Client: A lysine on a helix of my target, a Parcubacteria ribonuclease P protein component, sits among the CDR1 and CDR2 side chains of my nanobody. What does the surrounding site want?

Target: MLAKKYRLAKEKDFKKIIASGRSFFSPSFRLRYLATNLDFSRLAVIVSAKISKKATVRNRLKRQMREIIRLNLKQIKPGYDILVYFKNQALGKDYHELEQEFISALKKLRLV

Starting nanobody: QVQLQESGGGLVQPGGSLRLSCAASGSISSNNYRGWYRQAPGKQREPVAISYSDGSTEYAEPVKGRFTISRDNAQNKVYLQMNSLKPEDTAVYYCWLVQVSDGRESWGQGTQVTVSS

Computed backbone of the complex, before any changes:
């Protein structure tokens, strides 16, 4: 479970990253990221009802992604807010595929 | 999926006013942010005014007290009332929308605002 310190949770912080963050696209993810003055990074995961109308599927995807984040947190560059949106193509991928794609995206952004 | 079209730009004298309009069409979720950005020659695109889904607004410091963003949800329009215009407000103004649930952004093609004597 990702510690509360590393969770992007406050509404004002969501507003800021959604309005002012930069975007990066991969097959399974839309990422938004915004530099902060914190000495650690915070992350949140969003799964839209457009991805699946089944809450059980959405909650499973959120849990998988939060675990991927938790296990890779040490290598994520500090000082960023990161918002991870799932895309439709994520439904066909397993944990390992999602993890590799996520880490690859962060490498391209120089956030790992 | 979402199309945005700006109107209302043009040439105006310093101290004058303009009202920009942005019509949105397509499938738009109820939880969306709308806004206006601008880009002056040789500069990066910057936010001007944002209307959040909860009804709150945010303005860039150079435009506070002079510009007002508003929405017409029935017509799917957003407006920017620009008063007390200055030469430094000269830019291409872009309408912007983001769907909060999936992060999809939409941008208009832009409308030129020129403030000059």
């Amino acid at each position: 479970m990702l510690a509360k310190k590393y969770r992007l949770a406050k509404e004002k912080d969501f507003k800021k990253i959604i309005a002012s963050g930069r975007s990066f696209f991969s097959p399974s993810f839309r990422l938004r990221y915004l530099a902060t003055n914190l000495d650690f990074s915070r992350l949140a995961v969003i799964v839209s009802a457009k991805i699946s109308k089944k809450a059980t599927v959405r909650n499973r995807l959120k849990r998988q992604m939060r675990e991927i984040i938790r296990l890779n947190l040490k290598q994520i560059k500090p000082g960023y807010d990161i918002l991870v949106y799932f895309k439709n193509q994520a439904l066909g991928k397993d944990y390992h595929e999602l993890e590799q794609e996520f880490i690859s995206a962060l490498k391209k952004l120089r956030l790992v | 999926q979402v199309q945005l079209q700006e109107s209302g730009g043009g040439l105006v004298q310093p101290g004058g006013s303009l009202r920009l309009s942005c019509a949105a069409s397509g499938s738009i979720s109820s939880n969306n942010y709308r806004g206006w950005y601008r880009q002056a020659p040789g500069k990066q695109r910057e936010p001007v005014a944002i209307s959040y889904s909860d009804g709150s607004t945010e303005y860039a410091e150079p435009v506070k007290g002079r510009f007002t963003i508003s929405r017409d949800n029935a017509q799917n329009k957003v407006y920017l009332q620009m008063n007390s215009l200055k030469p430094e407000d000269t830019a291409v103004y872009y309408c912007w929308l983001v769907q909060v649930s999936d992060g999809r952004e939409s941008w208009g093609q832009g409308t030129q605002v020129t403030v000059s004597s």

Consultant: That is Lys15, numbering each chain sequentially. The target's Ile18 and Ala19 lie nearby, and its strands present Arg30, Arg32 and Tyr85 to the binder's CDR3. All structures and outcomes here are computed, not measured. Each variant is compared with the parent sequence, the best design so far.

Client: Summarise the predicted consequence of Ser101→Phe in the binder's CDR3.

Consultant: Greatly reduced binding is predicted. Serine only grazes the target's Ile46, Ser48 and Tyr85, and phenylalanine yields no reliable pose. The ring may lack room.

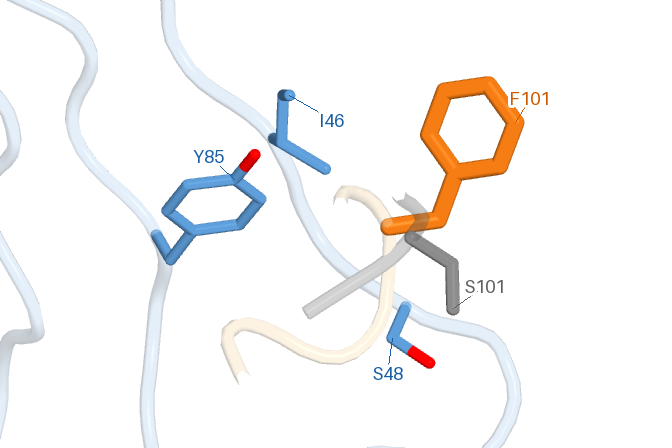
Ser101→Phe (old side chain gray, new orange) overlaid on the parent's pose, with target Ile46, Ser48 and Tyr85 in blue. Dashes in these pictures mark polar contacts in a single prediction; only those that persist from model to model count as bonds in the text.

Client: What happens with Val100→Met, next door?

Consultant: Predicted binding deteriorates sharply. Methionine reaches the target's Ile18 but loses valine's backbone hydrogen bond to Tyr85, while binder Trp96 shifts from Ala19 to Ile18. The longer side chain probably displaces the loop.

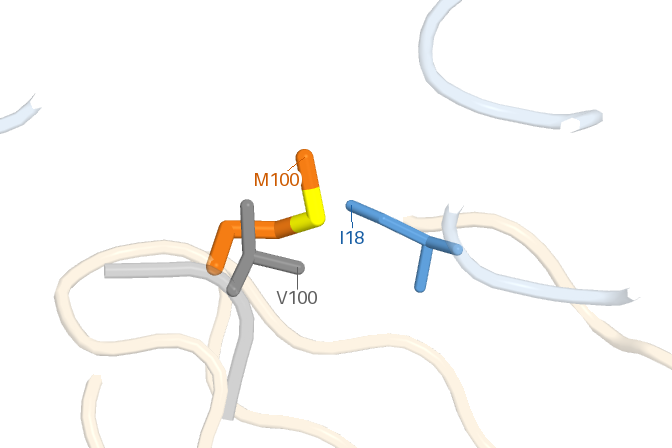
Val100→Met beside target Ile18.

Client: Does Asp102→Val enhance predicted affinity?

Consultant: No, it is greatly diminished. Aspartate forms a salt bridge with the target's Lys50 and a backbone hydrogen bond to Arg30. Valine gives no credible complex, perhaps because it cannot pair with the lysine.

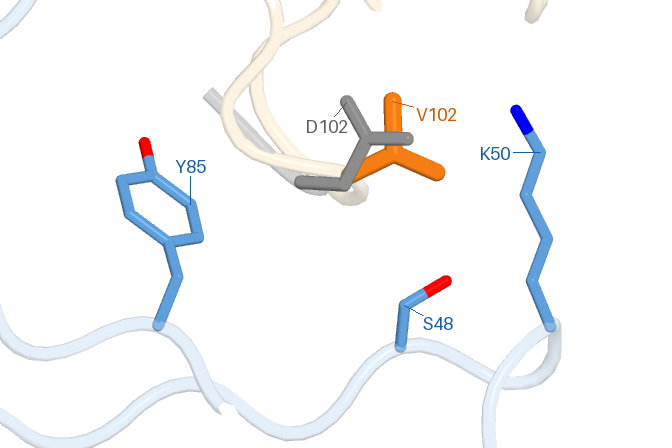
Valine replacing Asp102, overlaid on the parent's pose near target Ser48, Lys50 and Tyr85.

Client: How about Tyr33→Arg + Val100→Phe?

Consultant: Expect much weaker binding. In the parent sequence, Tyr33 of CDR1 rests against the target's Lys15 and Ile18, and Val100 bonds to Tyr85. The variant has no dependable pose, and either change could be responsible.

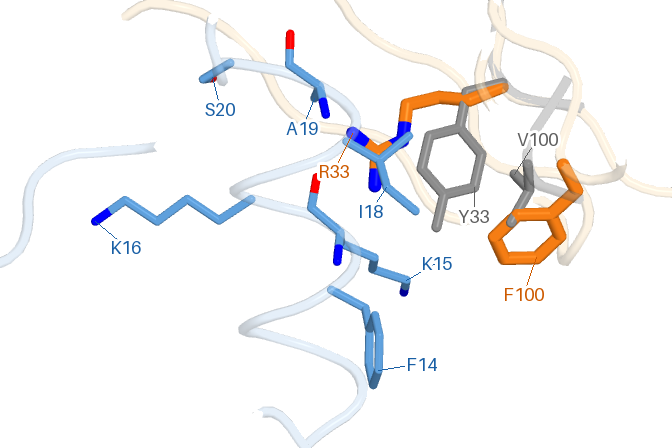
Tyr33→Arg + Val100→Phe overlaid on the parent's pose, with target Lys15, Ile18 and Ala19.

Client: What happens with Val100→Phe alone?

Consultant: Modelled binding again deteriorates sharply, with no trustworthy pose. Together with methionine, this suggests that the backbone bond to the target's Tyr85 needs a compact side chain here.

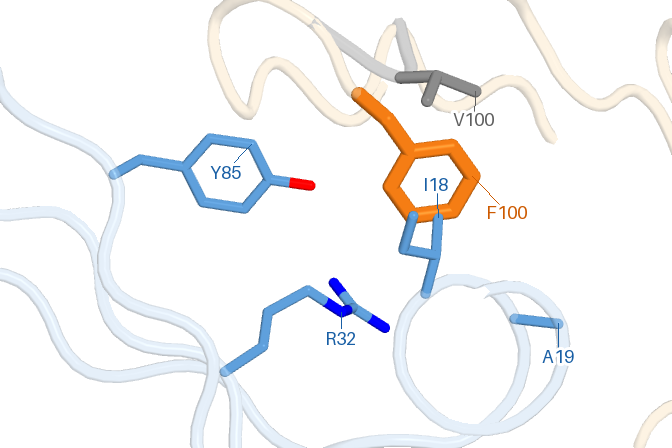
Val100→Phe overlaid on the parent's pose, with target Ile18, Ala19, Arg32 and Tyr85.

Client: Does Asp102→Gly + Gly103→Arg raise predicted affinity?

Consultant: No, it falls steeply, and the pose is unresolved. The acid that pairs with the target's Lys50 disappears, and a positive charge arrives where glycine skims Arg30, Arg32 and Tyr85. Both plausibly suit this basic surface poorly, but their effects cannot be separated.

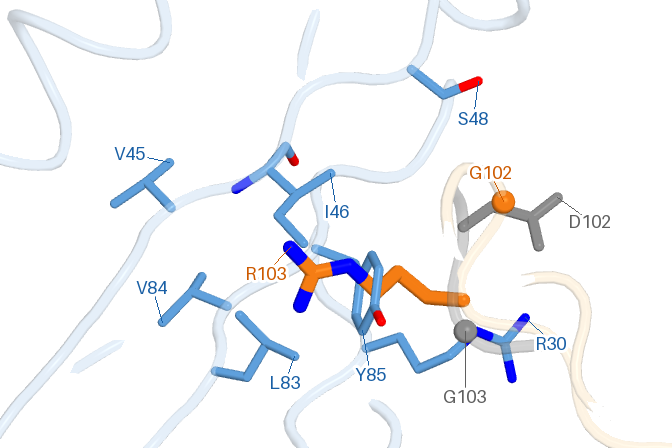
Asp102→Gly + Gly103→Arg overlaid on the parent's pose, with target Arg30, Ser48 and Tyr85.

Client: Summarise the effect of Ser101→Asp.

Consultant: Enhanced binding is predicted, and this becomes the parent sequence. Like serine, aspartate only brushes the target's Ile46, Ser48 and Tyr85, so contacts do not explain the gain. A small acid may simply complement the positive surroundings.

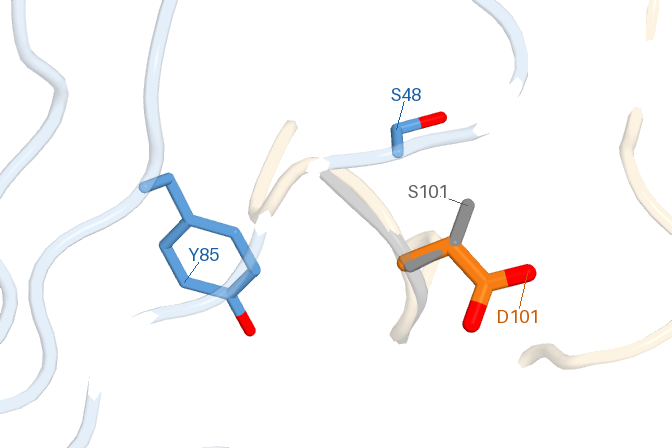
Ser101→Asp near target Ser48 and Tyr85.

Client: What happens when CDR3 carries Glu105→Pro?

Consultant: Predicted binding deteriorates. Glutamate's salt bridge with the target's Arg32 gives way to a glancing contact, and binder Asp102 switches its salt bridge from Lys50 to Arg30. Losing the charge pair at Arg32 is a likely cost.

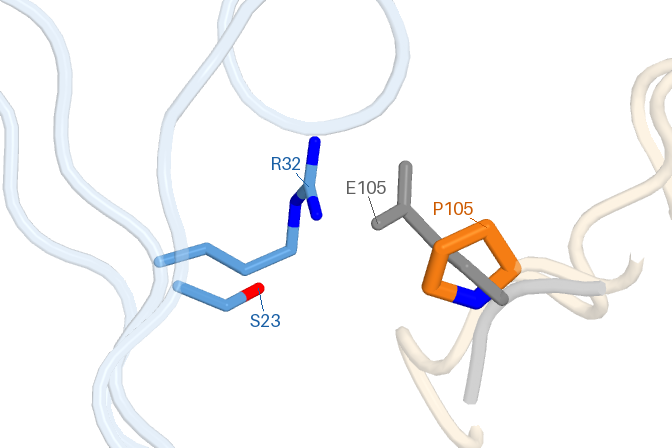
Glu105→Pro near target Ser23 and Arg32.

Client: Does Tyr33→Arg alone enhance predicted affinity?

Consultant: No, it is greatly diminished, and no convincing pose emerges. The ring that lies against the target's Lys15 and Ile18 is gone, and the lysine may repel the arginine.

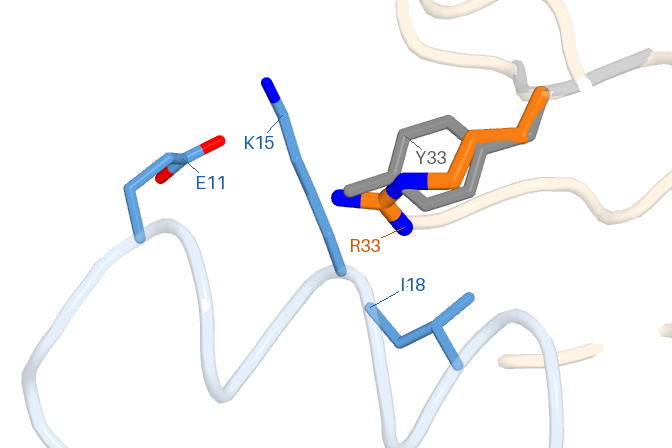
Tyr33→Arg overlaid on the parent's pose, with target Glu11, Lys15 and Ile18.

Client: Summarise Asp102→Glu + Arg104→Phe.

Consultant: Enhanced binding is predicted, and both changes enter the parent sequence. Glutamate gives up aspartate's bonds to the target's Lys50 and Arg30, instead hydrogen bonding to Ser48 and lying against Ser48 and Lys50. Phenylalanine rests on Arg30, replacing a close approach of like charges. Binder Trp96 and Val100 also gain contact with Ile18. Relieving repulsion plausibly helps, but neither change can be credited alone.

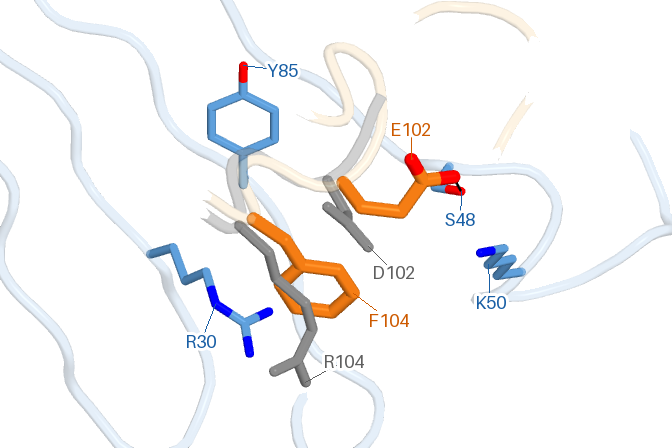
Asp102→Glu + Arg104→Phe with target Arg30, Ser48, Lys50 and Tyr85.

Client: What happens with Asp101→Trp?

Consultant: Computed binding deteriorates sharply, and the nanobody docks differently. Tryptophan leaves aspartate's place near the target's Ser48 and Tyr85, hydrogen bonding to the Ala9 backbone and contacting Glu11 and Phe14. As with phenylalanine, the original spot seems too tight for a ring.

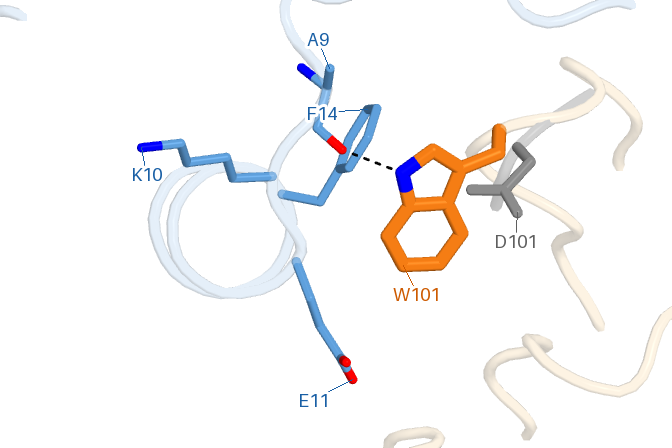
Asp101→Trp with the parent overlaid on the new pose, near target Ala9, Glu11 and Phe14.

Client: Does Gly103→Leu enhance predicted affinity?

Consultant: Yes, and it joins the parent sequence. Glycine hardly reaches the target's Arg30 and Tyr85, whereas leucine nestles against both and Arg32, although binder Val100 loses contact with Ile18. Arginine stems and a tyrosine ring offer nonpolar surface, which leucine probably covers without adding positive charge.

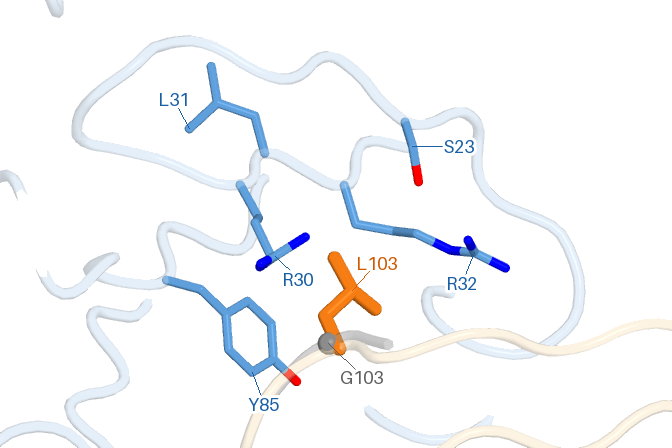
Gly103→Leu among target Arg30, Arg32 and Tyr85.

Client: Summarise Val98→His, earlier in CDR3.

Consultant: Greatly reduced binding is predicted. Histidine keeps valine's contact with the target's Ile18 and adds Arg32, and binder Leu103 reaches Leu31. However, Glu102 loses its Ser48 hydrogen bond and its Lys50 contact. The larger, polar ring may push the loop out of position.

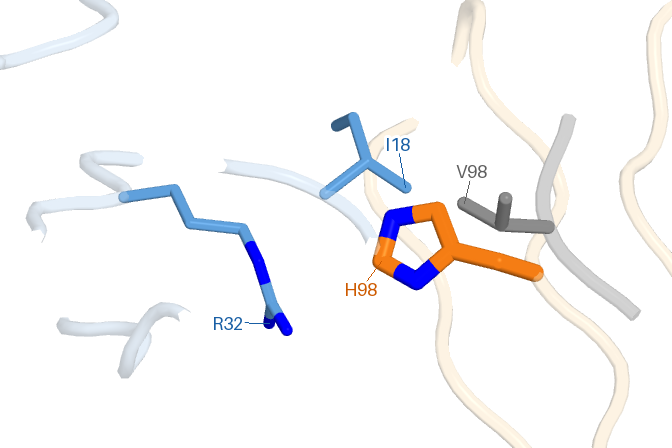
Val98→His with target Ile18 and Arg32.

Client: What happens with Tyr52→Phe in CDR2?

Consultant: Predicted binding stays about level, so the parent sequence keeps tyrosine. Either ring lies against the target's Lys15, suggesting the hydroxyl contributes little.

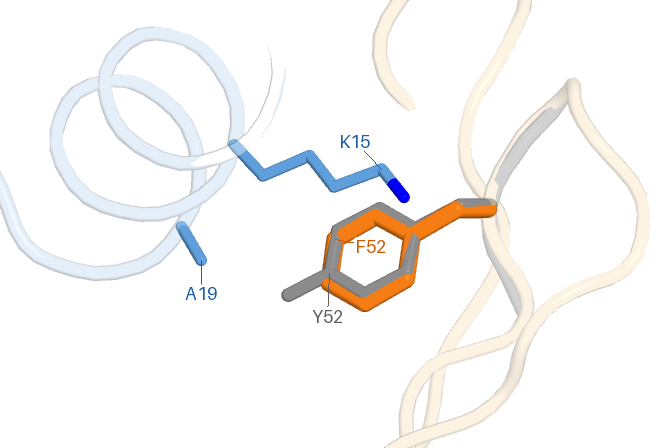
Tyr52→Phe near target Lys15 and Ala19.

Client: Does Trp96→Ile in CDR3 enhance predicted affinity?

Consultant: No, it is greatly diminished. Tryptophan covers the target's Ile18 and Ala19, while isoleucine makes no lasting contact. Binder Tyr33 picks up Ala19 and Val100 picks up Ile18, but Val98 loses Ile18 and Glu102 its bond to Ser48. Isoleucine seems too short to reach the helix.

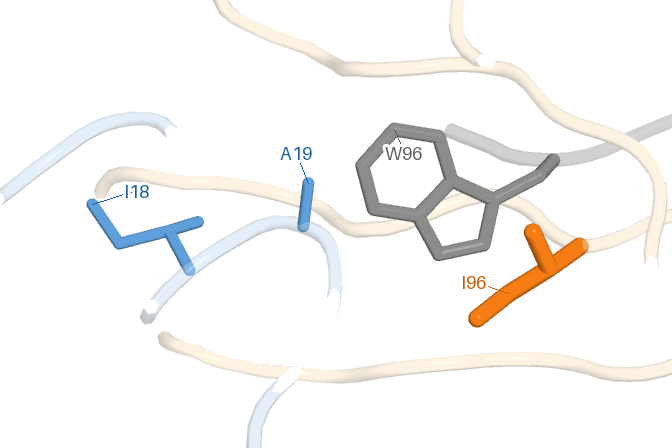
Trp96→Ile near target Ile18 and Ala19.

Client: Summarise Glu105→Trp.

Consultant: Reduced binding is predicted. Tryptophan trades the salt bridge with the target's Arg32 for packing against Arg32 and Ile18. Binder Val100 gains Ile18, but Trp96 loses Ile18 and Ala19, and framework Tyr37 loses its hydrogen bond to the Ala19 backbone. With the proline result, this suggests the charge pair is worth keeping.

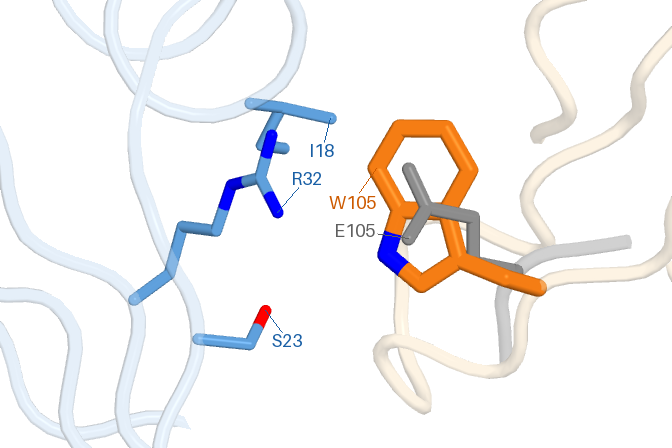
Glu105→Trp near target Ile18, Ser23 and Arg32.

Client: Which design comes out best?

Consultant: The one carrying Ser101→Asp + Asp102→Glu + Gly103→Leu + Arg104→Phe. It is predicted to bind far better than the starting nanobody, with a confidently modelled interface.

Final sequence: QVQLQESGGGLVQPGGSLRLSCAASGSISSNNYRGWYRQAPGKQREPVAISYSDGSTEYAEPVKGRFTISRDNAQNKVYLQMNSLKPEDTAVYYCWLVQVDELFESWGQGTQVTVSS

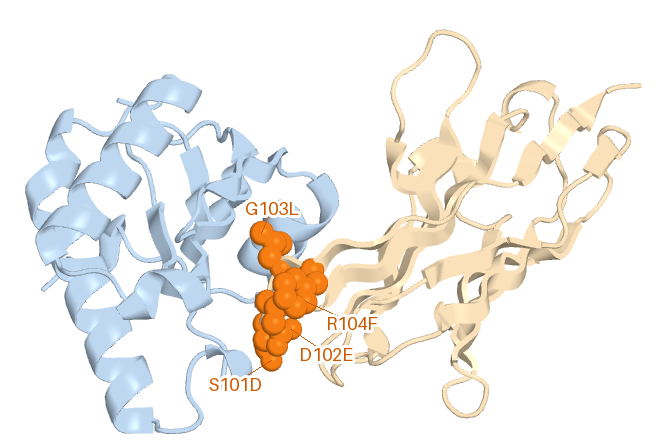
The final complex, target pale blue and binder pale orange, with side chains that differ from the start as orange spheres.

Client: So what does this target want from a binder?

Consultant: Around the target's Lys15, the predictions favor rings at binder positions 33 and 52, with tyrosine or phenylalanine serving at 52. Asp54 and Ser56 supply a salt bridge and a hydrogen bond, though neither is varied here. At Ile18 and Ala19, they favor a large Trp96 and a compact Val98, with Tyr37 bonding to the helix backbone. A compact Val100 preserves the backbone bond to Tyr85.

Along the target's basic face, they favor a mix of acidic and nonpolar binder side chains: a small acid at 101, leucine at 103 against Arg30, Arg32 and Tyr85, and glutamate at 105 paired with Arg32. Glu102 by Ser48 and Lys50 and Phe104 on Arg30 are supported as a pair.

The predictions argue against bulk at 98, 100 or 101, shrinking Trp96, removing the acid at 102 or 105, and placing arginine beside the target's positive residues. An added contact tends not to pay when it disrupts the hydrogen bonds that hold the binder in place.